# Editing an antibody Fv against L-rhamnose mutarotase

The target was L-rhamnose mutarotase from *Shouchella clausii*, whose residues appear without a prefix: MIRKATVMKVYKDKYDDYKQRHDKLWPEMAEMLKAHGVHHYSIFLLEETGQLFAYLLVEDEDSFSEVAKTEICQKWWAYMAPLMETNDDLSPVSHDLKEVFYLA

The starting binder had heavy (H:) and light (L:) chains, each numbered sequentially: VH: EVQLVQSGAEVKKPGSSVKVSCKASGGTYIDLAASWVRQAPGQGLEWMGVIRLIDGITDYAQKFQGRVTITADESTSTAYMELSSLRSEDTAVYYCARLVFVPGELSVTYWGQGTLVTVSS VL: NFMLTQPHSVSESPGKTVTISCTRSSGSITSNFVQWYQQRPGSAPTTVIYRNDLRPSGVPDRFSGSIDSSSNSASLTISGLKTEDEADYYCQSYDSSLRGRVFGGGTKLTVL

This is the structural model for those sequences.
């Protein structure tokens, strides 16, 4: 499986709301991610900066690229948009992180 | 295909207000956000503000803060922009620009035909 | 706040290729996606490029977008120029801190 890591940013007064919405992740969103080969999806908050560090395993990059083209993903992004930095199209501002070390 | 139709041209006196509408129709789509952009004669595009359609949250350009109000009516798929305290420099074509998602594609902006607002005594 | 700077005008012959630049004044051009809009005389703008390099359905593949982080700029490239490509072209990015769209000043393309 392919290891992926990204960084996003949540607004400082929205930390609790961000967590609560993910604790109640919509079942259809969870099912869609699993159907697209996403595994072990973790998001870590650095409270000093509001940075959100996501780590996940994907079975296949092409399948993962289709996540953004689903109705449920677009609705989830629009739902989350008030809490975090987004692009013009409501997708999260996200930066891919380069893997510099791995210990199996 | 998504079609955006705006209300007709208006002639207004200084100090009055104008409300422009933008109705979306056609095809299967999800309407995510509606922005308003204006263009003065012979000039470029100027962003005025946006409403996000899922939660109704608005953001306005600082230049228009306090004079512009953007609203939406979900039942008619119509966005509105109201500009108050009109001045002659508000003479422009007003465009709606809507962020639209079609399942199986990424979101893209579609534009209405524009509404000419002329402010003169 | 940042500005997007475009050349005022460009011209080229039918069948040739033109590139229109869009330079960001502060912060990185890669901080947010760049869109490109075509506006023919008397008409509303239409989207020709979004998310830096994607074309909406119906836009010919001779339109392409690119990003050059070393010059802090985006570019719209139009190959196989046609007289119908004569229009004003605007780049647009997004300032996520102000939650607002930023437009370039526009470029008039003349096809001679």
């Amino acid at each position: 499986m392919i290891r992926k890591a990204t960084v996003m940013k949540v607004y400082k007064d929205k930390y609790d709301d961000y967590k609560q919405r993910h604790d109640k992740l919509w079942p259809e969103m969870a099912e869609m991610l699993k159907a697209h080969g996403v595994h072990h999806y973790s998001i870590f908050l650095l409270e000093e900066t509001g940075q959100l560090f996501a780590y996940l395993l994907v079975e296949d990059e092409d399948s993962f690229s289709e996540v953004a083209k689903t109705e449920i993903c677009q609705k989830w992004w629009a739902y989350m948009a008030p809490l975090m930095e987004t692009n013009d199209d409501l997708s999260p501002v996200s930066h891919d992180l380069k893997e510099v070390f791995y210990l199996a | 295909e998504v079609q955006l139709v705006q209300s007709g041209a208006e002639v207004k006196k200084p100090g009055s207000s104008v409300k422009v509408s933008c109705k979306a129709s056609g095809g299967t789509y999800i309407d995510l956000a509606a922005s308003w952009v204006r263009q003065a004669p012979g000039q470029g595009l100027e962003w005025m503000g946006v409403i996000r359609l899922i939660d109704g949250i608005t953001d306005y350009a600082q230049k228009f803060q306090g004079r512009v109000t953007i609203t939406a009516d979900e039942s008619t798929s119509t966005a509105y922009m109201e500009l108050s305290s009109l001045r002659s420099e508000d003479t422009a074509v007003y465009y709606c620009a809507r962020l639209v998602f079609v399942p199986g594609e990424l979101s893209v902006t579609y534009w209405g035909q524009g509404t000419l607002v002329t402010v003169s005594s | 706040n940042f500005m997007l700077t475009q050349p005022h005008s460009v011209s080229e012959s039918p069948g040739k290729t033109v590139t229109i630049s869009c330079t960001r004044s502060s912060g990185s051009i890669t901080s947010n996606f760049v869109q490109w809009y075509q506006q023919r005389p008397g008409s509303a703008p239409t989207t020709v490029i979004y998310r830096n390099d994607l074309r909406p359905s119906g836009v010919p593949d001779r339109f392409s977008g690119s990003i050059d982080s070393s010059s802090n700029s985006a570019s719209l490239t139009i190959s196989g120029l046609k007289t119908e490509d004569e229009a004003d072209y605007y780049c647009q990015s997004y300032d996520s801190s102000l939650r607002g769209r930023v437009f370039g000043g526009g470029t008039k393309l003349t096809v001679l």

All structures and effects on binding described here were computed, not measured in an experiment.

## Trial 1: H:F101N + L:S31I + L:N32S + L:R51S

The H:F101N + L:S31I + L:N32S + L:R51S variant was predicted to bind less tightly than the parent, the best design so far, and was discarded. The H:F101 ring had rested against K69, T70, E71 and Q74, whereas asparagine found no stable partner. The serines gave up packing on N87 and a salt bridge to D89. In a different pose, L:I31 reached S94 and D96, apparently too little compensation.

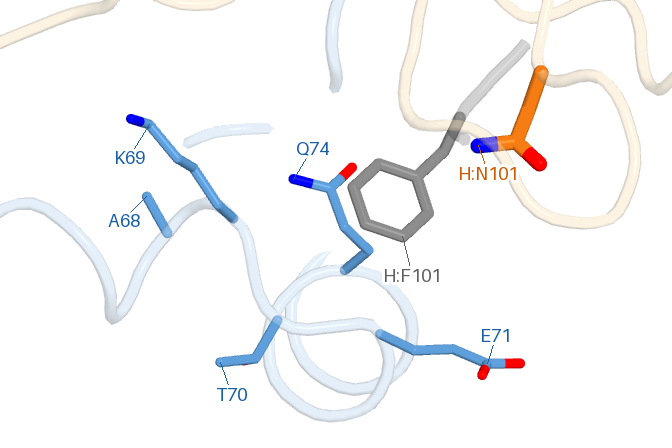
H:F101N near K69, T70, E71 and Q74, with the old side chain gray, the new one orange and target residues blue. The close-ups each come from a single predicted structure, whose polar contacts are dashed; the description keeps to bonds found in a majority of the models.

## Trial 2: L:F33Y + L:Q92K + L:R99V

In the presence of L:F33Y + L:Q92K + L:R99V, modelled binding appeared greatly diminished, so the parent stayed. L:Y33 still lay against N87 and added a backbone hydrogen bond, while L:K92 replaced a hydrogen bond to D88 with a salt bridge. L:V99 lost only glancing contact with Y11 and P82. These contacts did not explain the large decline.

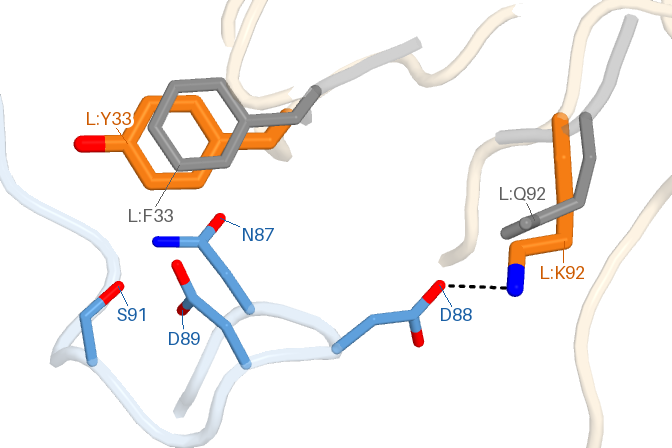
L:F33Y + L:Q92K beside N87, D88, D89 and S91.

## Trial 3: L:Y94S + L:S96G

Adding L:Y94S + L:S96G was expected to weaken binding, and neither edit was kept. L:Y94 had covered N87 and D88, whereas serine offered a hydrogen bond to D88. L:G96 formed backbone hydrogen bonds with Y11 and T86. The new bonds may not have repaid the loss of a large side chain.

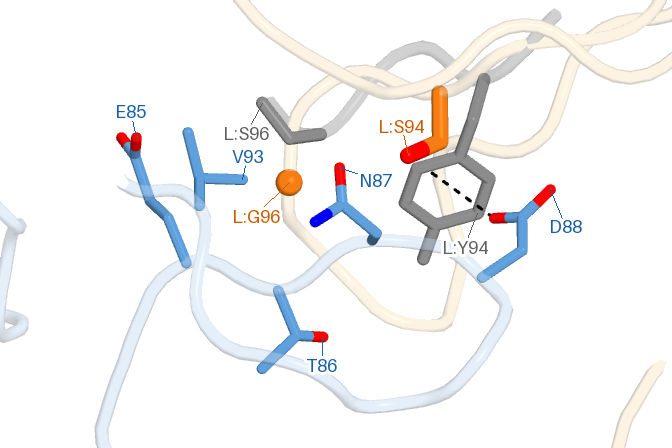
L:Y94S + L:S96G beside E85, T86, N87 and D88.

## Trial 4: H:F101D + H:E105D

According to the prediction, H:F101D + H:E105D made the binder about as good at holding the target as the parent, which was retained. Neither aspartate made lasting contact, and the ring's packing vanished. However, the pose shifted, bringing H:S35 and H:V50 to D88 and H:R52 to the A81 backbone, which perhaps offset the loss.

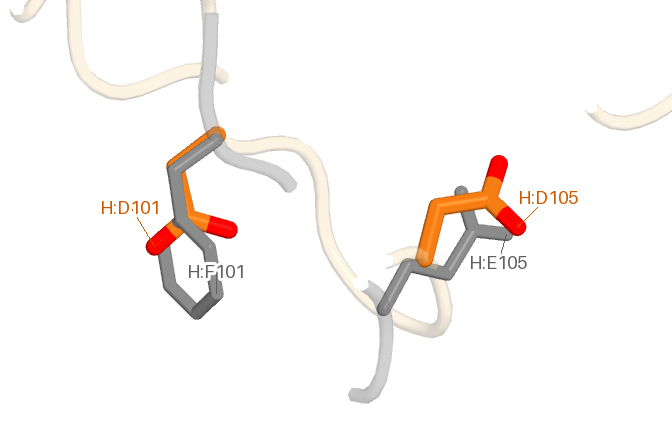
H:F101D + H:E105D, with the old binder overlaid on the new pose and no target residue near enough to draw.

## Trial 5: H:F101E + H:L106E + L:F33Y + L:Q92Y

As for H:F101E + H:L106E + L:F33Y + L:Q92Y, the binder ended up with far worse predicted binding and was dropped. The edits put charges where hydrophobic side chains had met the A68–Q74 region and removed the glutamine that bonded to D88. No reliable pose emerged, so the new contacts were unknown.

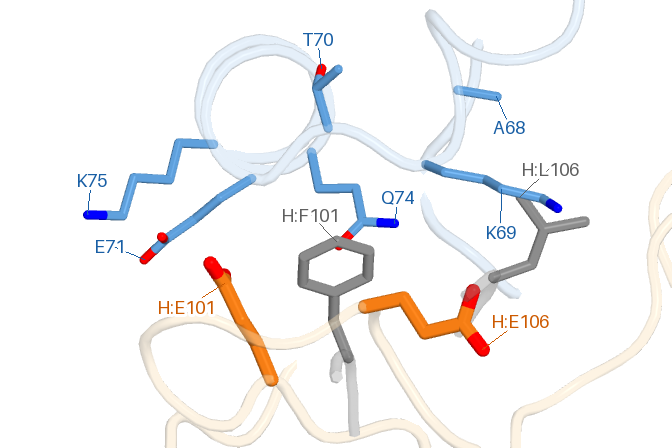
H:F101E + H:L106E with A68, K69, E71 and Q74.

## Trial 6: H:D55R + H:G104Y + L:F33K + L:Q92Y

The H:D55R + H:G104Y + L:F33K + L:Q92Y variant was computed to bind far less tightly than the parent and was rejected. H:R55 settled against P82, and H:Y104 preserved the backbone bond to K69. L:K33 left N87 for a salt bridge with D96, while L:Y92 only grazed D88. The shifted pose also lost packing on A68, E71 and A78, so the damage may have been widely spread.

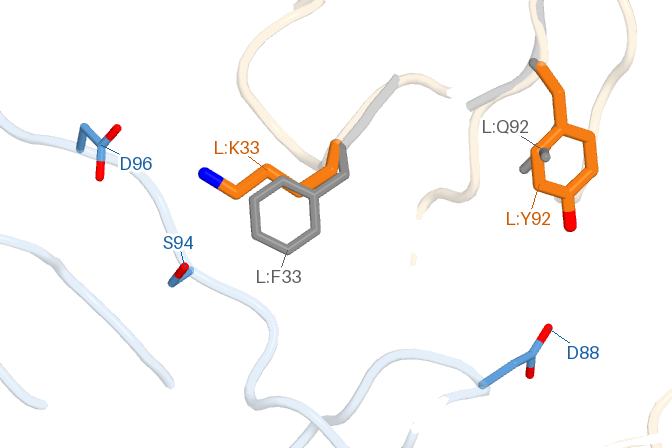
L:F33K + L:Q92Y near D88, S94 and D96, with the old binder overlaid on the new pose.

## Trial 7: H:I57Q + H:E105Y + L:Q35R

With H:I57Q + H:E105Y + L:Q35R present, predicted binding appeared essentially unaffected, and the parent stood. H:Q57 let go of P82, and H:Y105 merely brushed K69, as glutamate had. L:R35 gained a salt bridge to D88 while L:R101 lost its own, suggesting that one arginine simply replaced another.

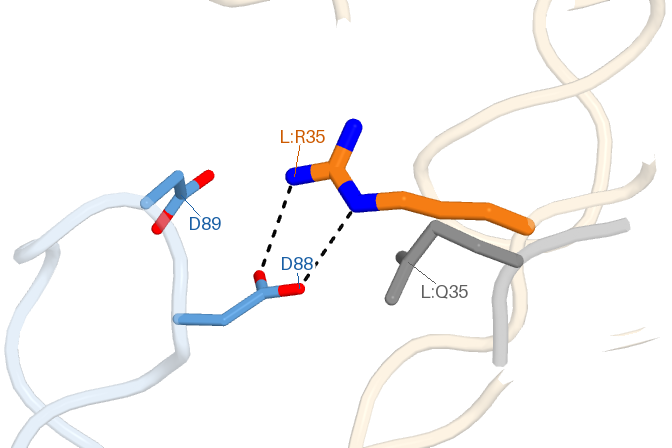
L:Q35R beside D88 and D89.

## Trial 8: H:I30T + H:F101Y + L:Y94R

Adding H:I30T + H:F101Y + L:Y94R was predicted to tighten binding, and this variant became the parent. H:Y101 kept a ring against K69, E71 and Q74 and added hydrogen bonds to the K69 and E71 backbones. H:T30 lost contact with E71, and L:R94 only skimmed T86–D88. The tyrosine bonds may have helped, as may new packing elsewhere on D88–L90, but no edit was tested alone.

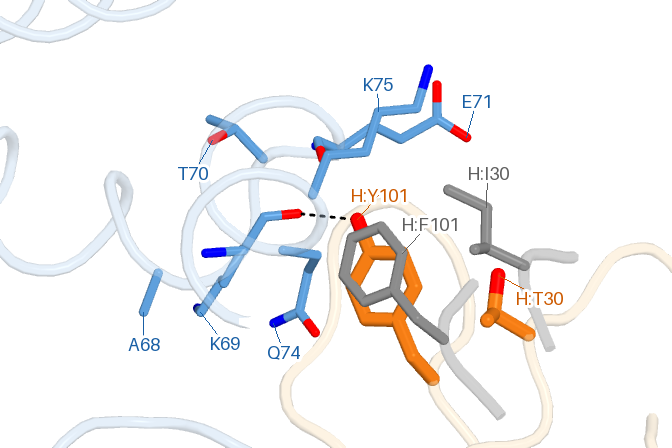
H:I30T + H:F101Y near K69, E71, Q74 and K75.

## Trial 9: H:R52I + H:V102Q + H:L106G + L:R101A

By the prediction, H:R52I + H:V102Q + H:L106G + L:R101A made the binder better at holding the target, and all were carried forward. H:R52 had leaned on L90, whereas isoleucine met the nonpolar A78 and P82. H:Q102 stayed out of contact, H:G106 gave up packing on A68 and K69, and L:A101 surrendered the D88 salt bridge. Smaller side chains may have allowed the accompanying shift in pose, in which H:I54 reached W26 and H:T30 hydrogen-bonded to E71.

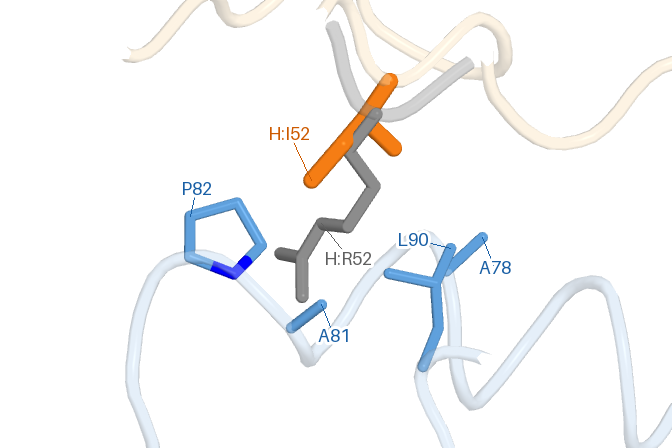
H:R52I near A78, A81, P82 and L90, with the old binder overlaid on the new pose.

## Trial 10: H:I52F + H:S107N + L:R94K

As for H:I52F + H:S107N + L:R94K, modelled binding ended up about as before, and the edits were not adopted. H:F52 exchanged A78 for A81 and L90, while H:N107 kept the hydrogen bond to Q74 and added one to D89. L:K94 still bonded to T86 but lacked the packing and D88 salt bridge that arginine had by then acquired. Gains and losses plausibly cancelled.

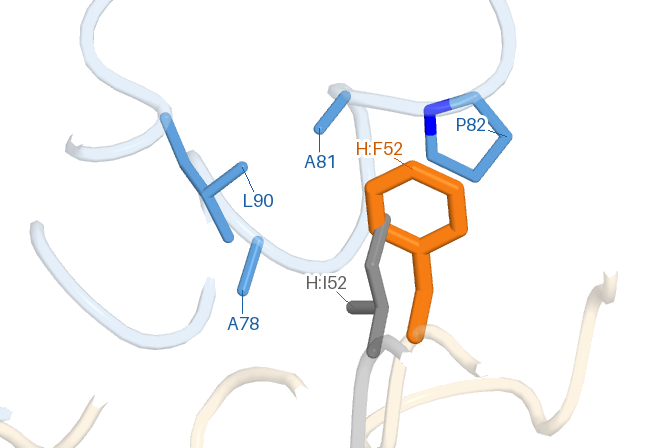
H:I52F beside A78, A81, P82 and L90.

## Trial 11: H:Y101I + L:S97A

The H:Y101I + L:S97A variant was predicted to bind less tightly than the parent and was set aside. Isoleucine still touched E71 and Q74 but lost T70 and the bonds to the K69 and E71 backbones. Neither residue at L:97 made stable contact, so losing the aromatic side chain seemed the likelier cause.

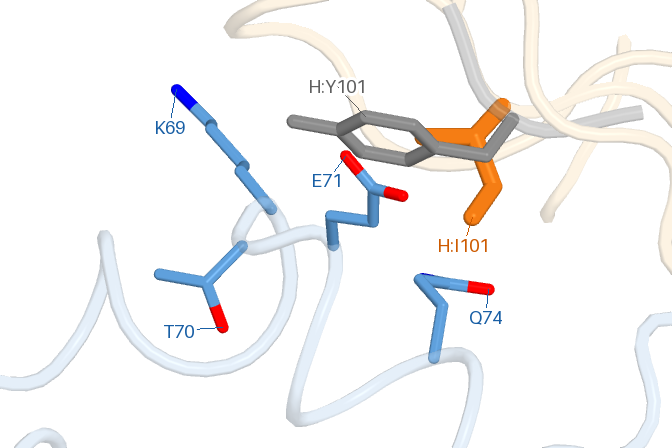
H:Y101I beside K69, T70, E71 and Q74.

## Trial 12: H:A33R + L:T30F + L:R99H

In the presence of H:A33R + L:T30F + L:R99H, computed binding appeared slightly diminished, leaving the parent in place. H:R33 formed a salt bridge to D88, but L:R94 and L:Q35 lost their bonds to it, again suggesting competition for that carboxylate. L:H99 moved from Y11 and the P82 backbone to the A81 backbone and P82 packing. L:F30 found no steady partner.

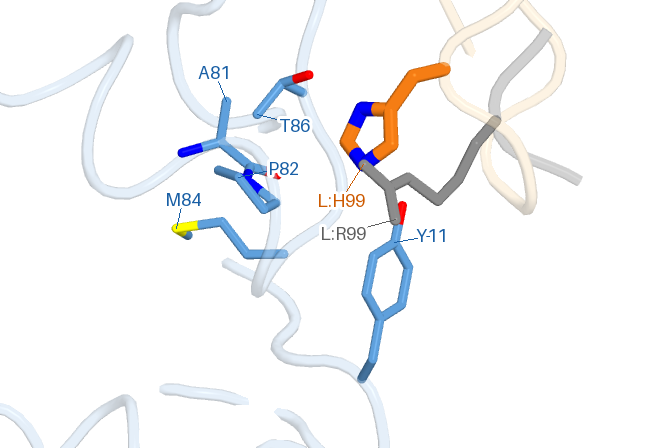
L:R99H near Y11, A81 and P82.

## Trial 13: H:I54D + H:G106N

Adding H:I54D + H:G106N was expected to make binding slightly weaker, so the parent remained. H:I54 had nestled among W26, K75, A78 and Y79, whereas aspartate hardly reached A78 and Y79. A carboxylate probably suited this largely nonpolar patch poorly, although new packing of H:N106 on K69 may have softened the loss.

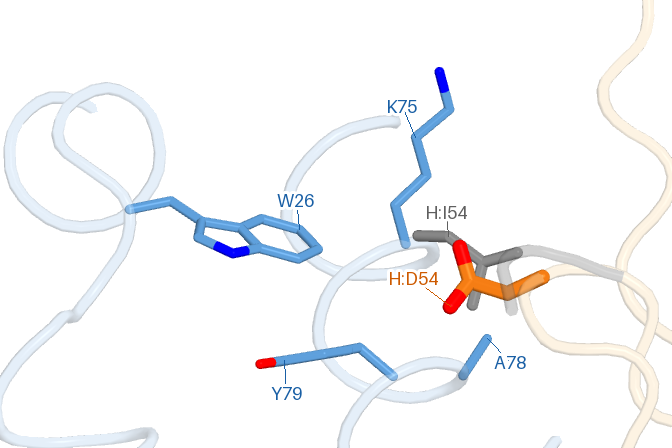
H:I54D beside W26, K75, A78 and Y79.

## Trial 14: H:L32H + H:I54T + H:S107L + L:S96N

According to the prediction, H:L32H + H:I54T + H:S107L + L:S96N made the binder far worse at holding the target, and none was kept. H:H32 extended from Q74 to K75 and A78, H:L107 reached D89, and L:N96 added a bond to the T86 backbone. Against this, H:T54 lost W26 and K75, and the L:R94 salt bridge to D88 broke. Those losses may have contributed but hardly explained so large a drop.

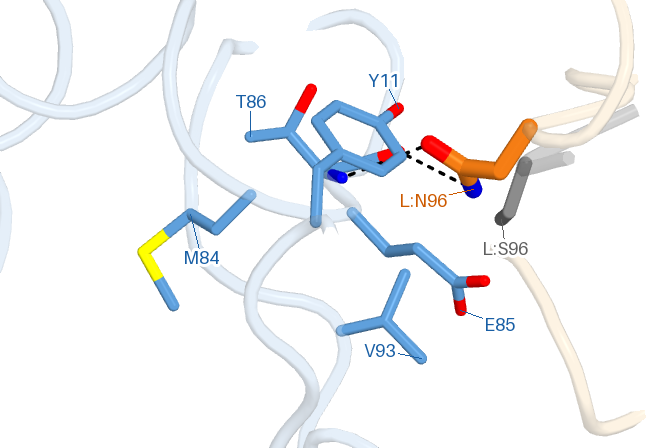
L:S96N near Y11, E85 and T86.

## Trial 15: H:Y101F + L:R99L

As for H:Y101F + L:R99L, the binder ended up with better predicted binding and became the parent. Phenylalanine gave up tyrosine's hydrogen bonds but lay against K69, T70, E71 and Q74. L:L99 released Y11 and P82. Elsewhere, H:T30 packed against E71 and K75 and H:D55 formed a salt bridge with R21, perhaps outweighing the lost L:R94 salt bridge. Neither edit could be credited alone.

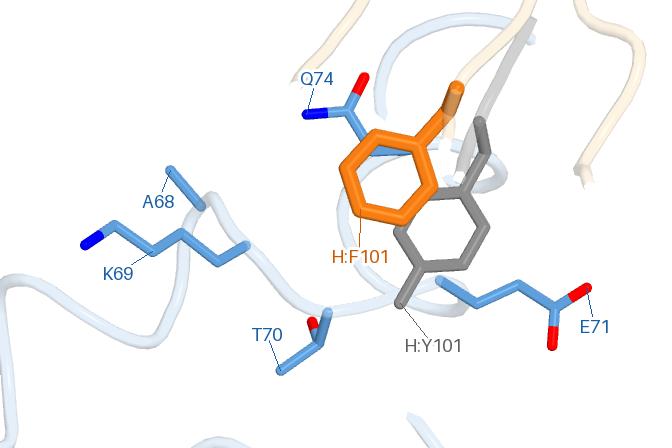
H:Y101F beside K69, T70, E71 and Q74.

## The final design and what the target favors

Trial 15 gave the best design, with a confidently modelled interface and far better predicted binding than the start. It carried H:I30T + H:R52I + H:V102Q + H:L106G + L:Y94R + L:R99L + L:R101A, with H:101 back at phenylalanine.

Its sequence was: VH: EVQLVQSGAEVKKPGSSVKVSCKASGGTYTDLAASWVRQAPGQGLEWMGVIILIDGITDYAQKFQGRVTITADESTSTAYMELSSLRSEDTAVYYCARLVFQPGEGSVTYWGQGTLVTVSS VL: NFMLTQPHSVSESPGKTVTISCTRSSGSITSNFVQWYQQRPGSAPTTVIYRNDLRPSGVPDRFSGSIDSSSNSASLTISGLKTEDEADYYCQSRDSSLLGAVFGGGTKLTVL

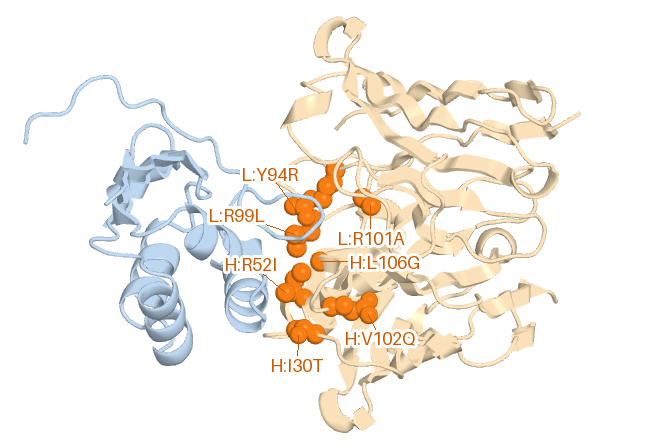
The final complex, with the target pale blue, the binder pale orange and side chains that differ from the start as orange spheres.

On the heavy chain, the predictions favored an aromatic ring at H:101 against K69–Q74 and hydrophobic side chains at H:52, near P82, and H:54, near W26 and Y79. Polar partners bordered this packing, with H:T30 at E71, H:S107 at Q74 and H:D55 at R21.

On the light chain, they favored a mostly polar grip on the T86–D89 loop: hydrogen bonds from L:N32, L:Q35, L:Q92 and L:R94, a ring at L:33 and a positive charge at L:51 facing D89.

The clearest change to avoid was replacing L:F33 and L:Q92 together, which always accompanied a large predicted loss, though other edits were present each time. Variants with polar residues at H:54 also fared worse, and those with a nonaromatic H:101 or an extra positive charge bridging to D88 at best matched their parent.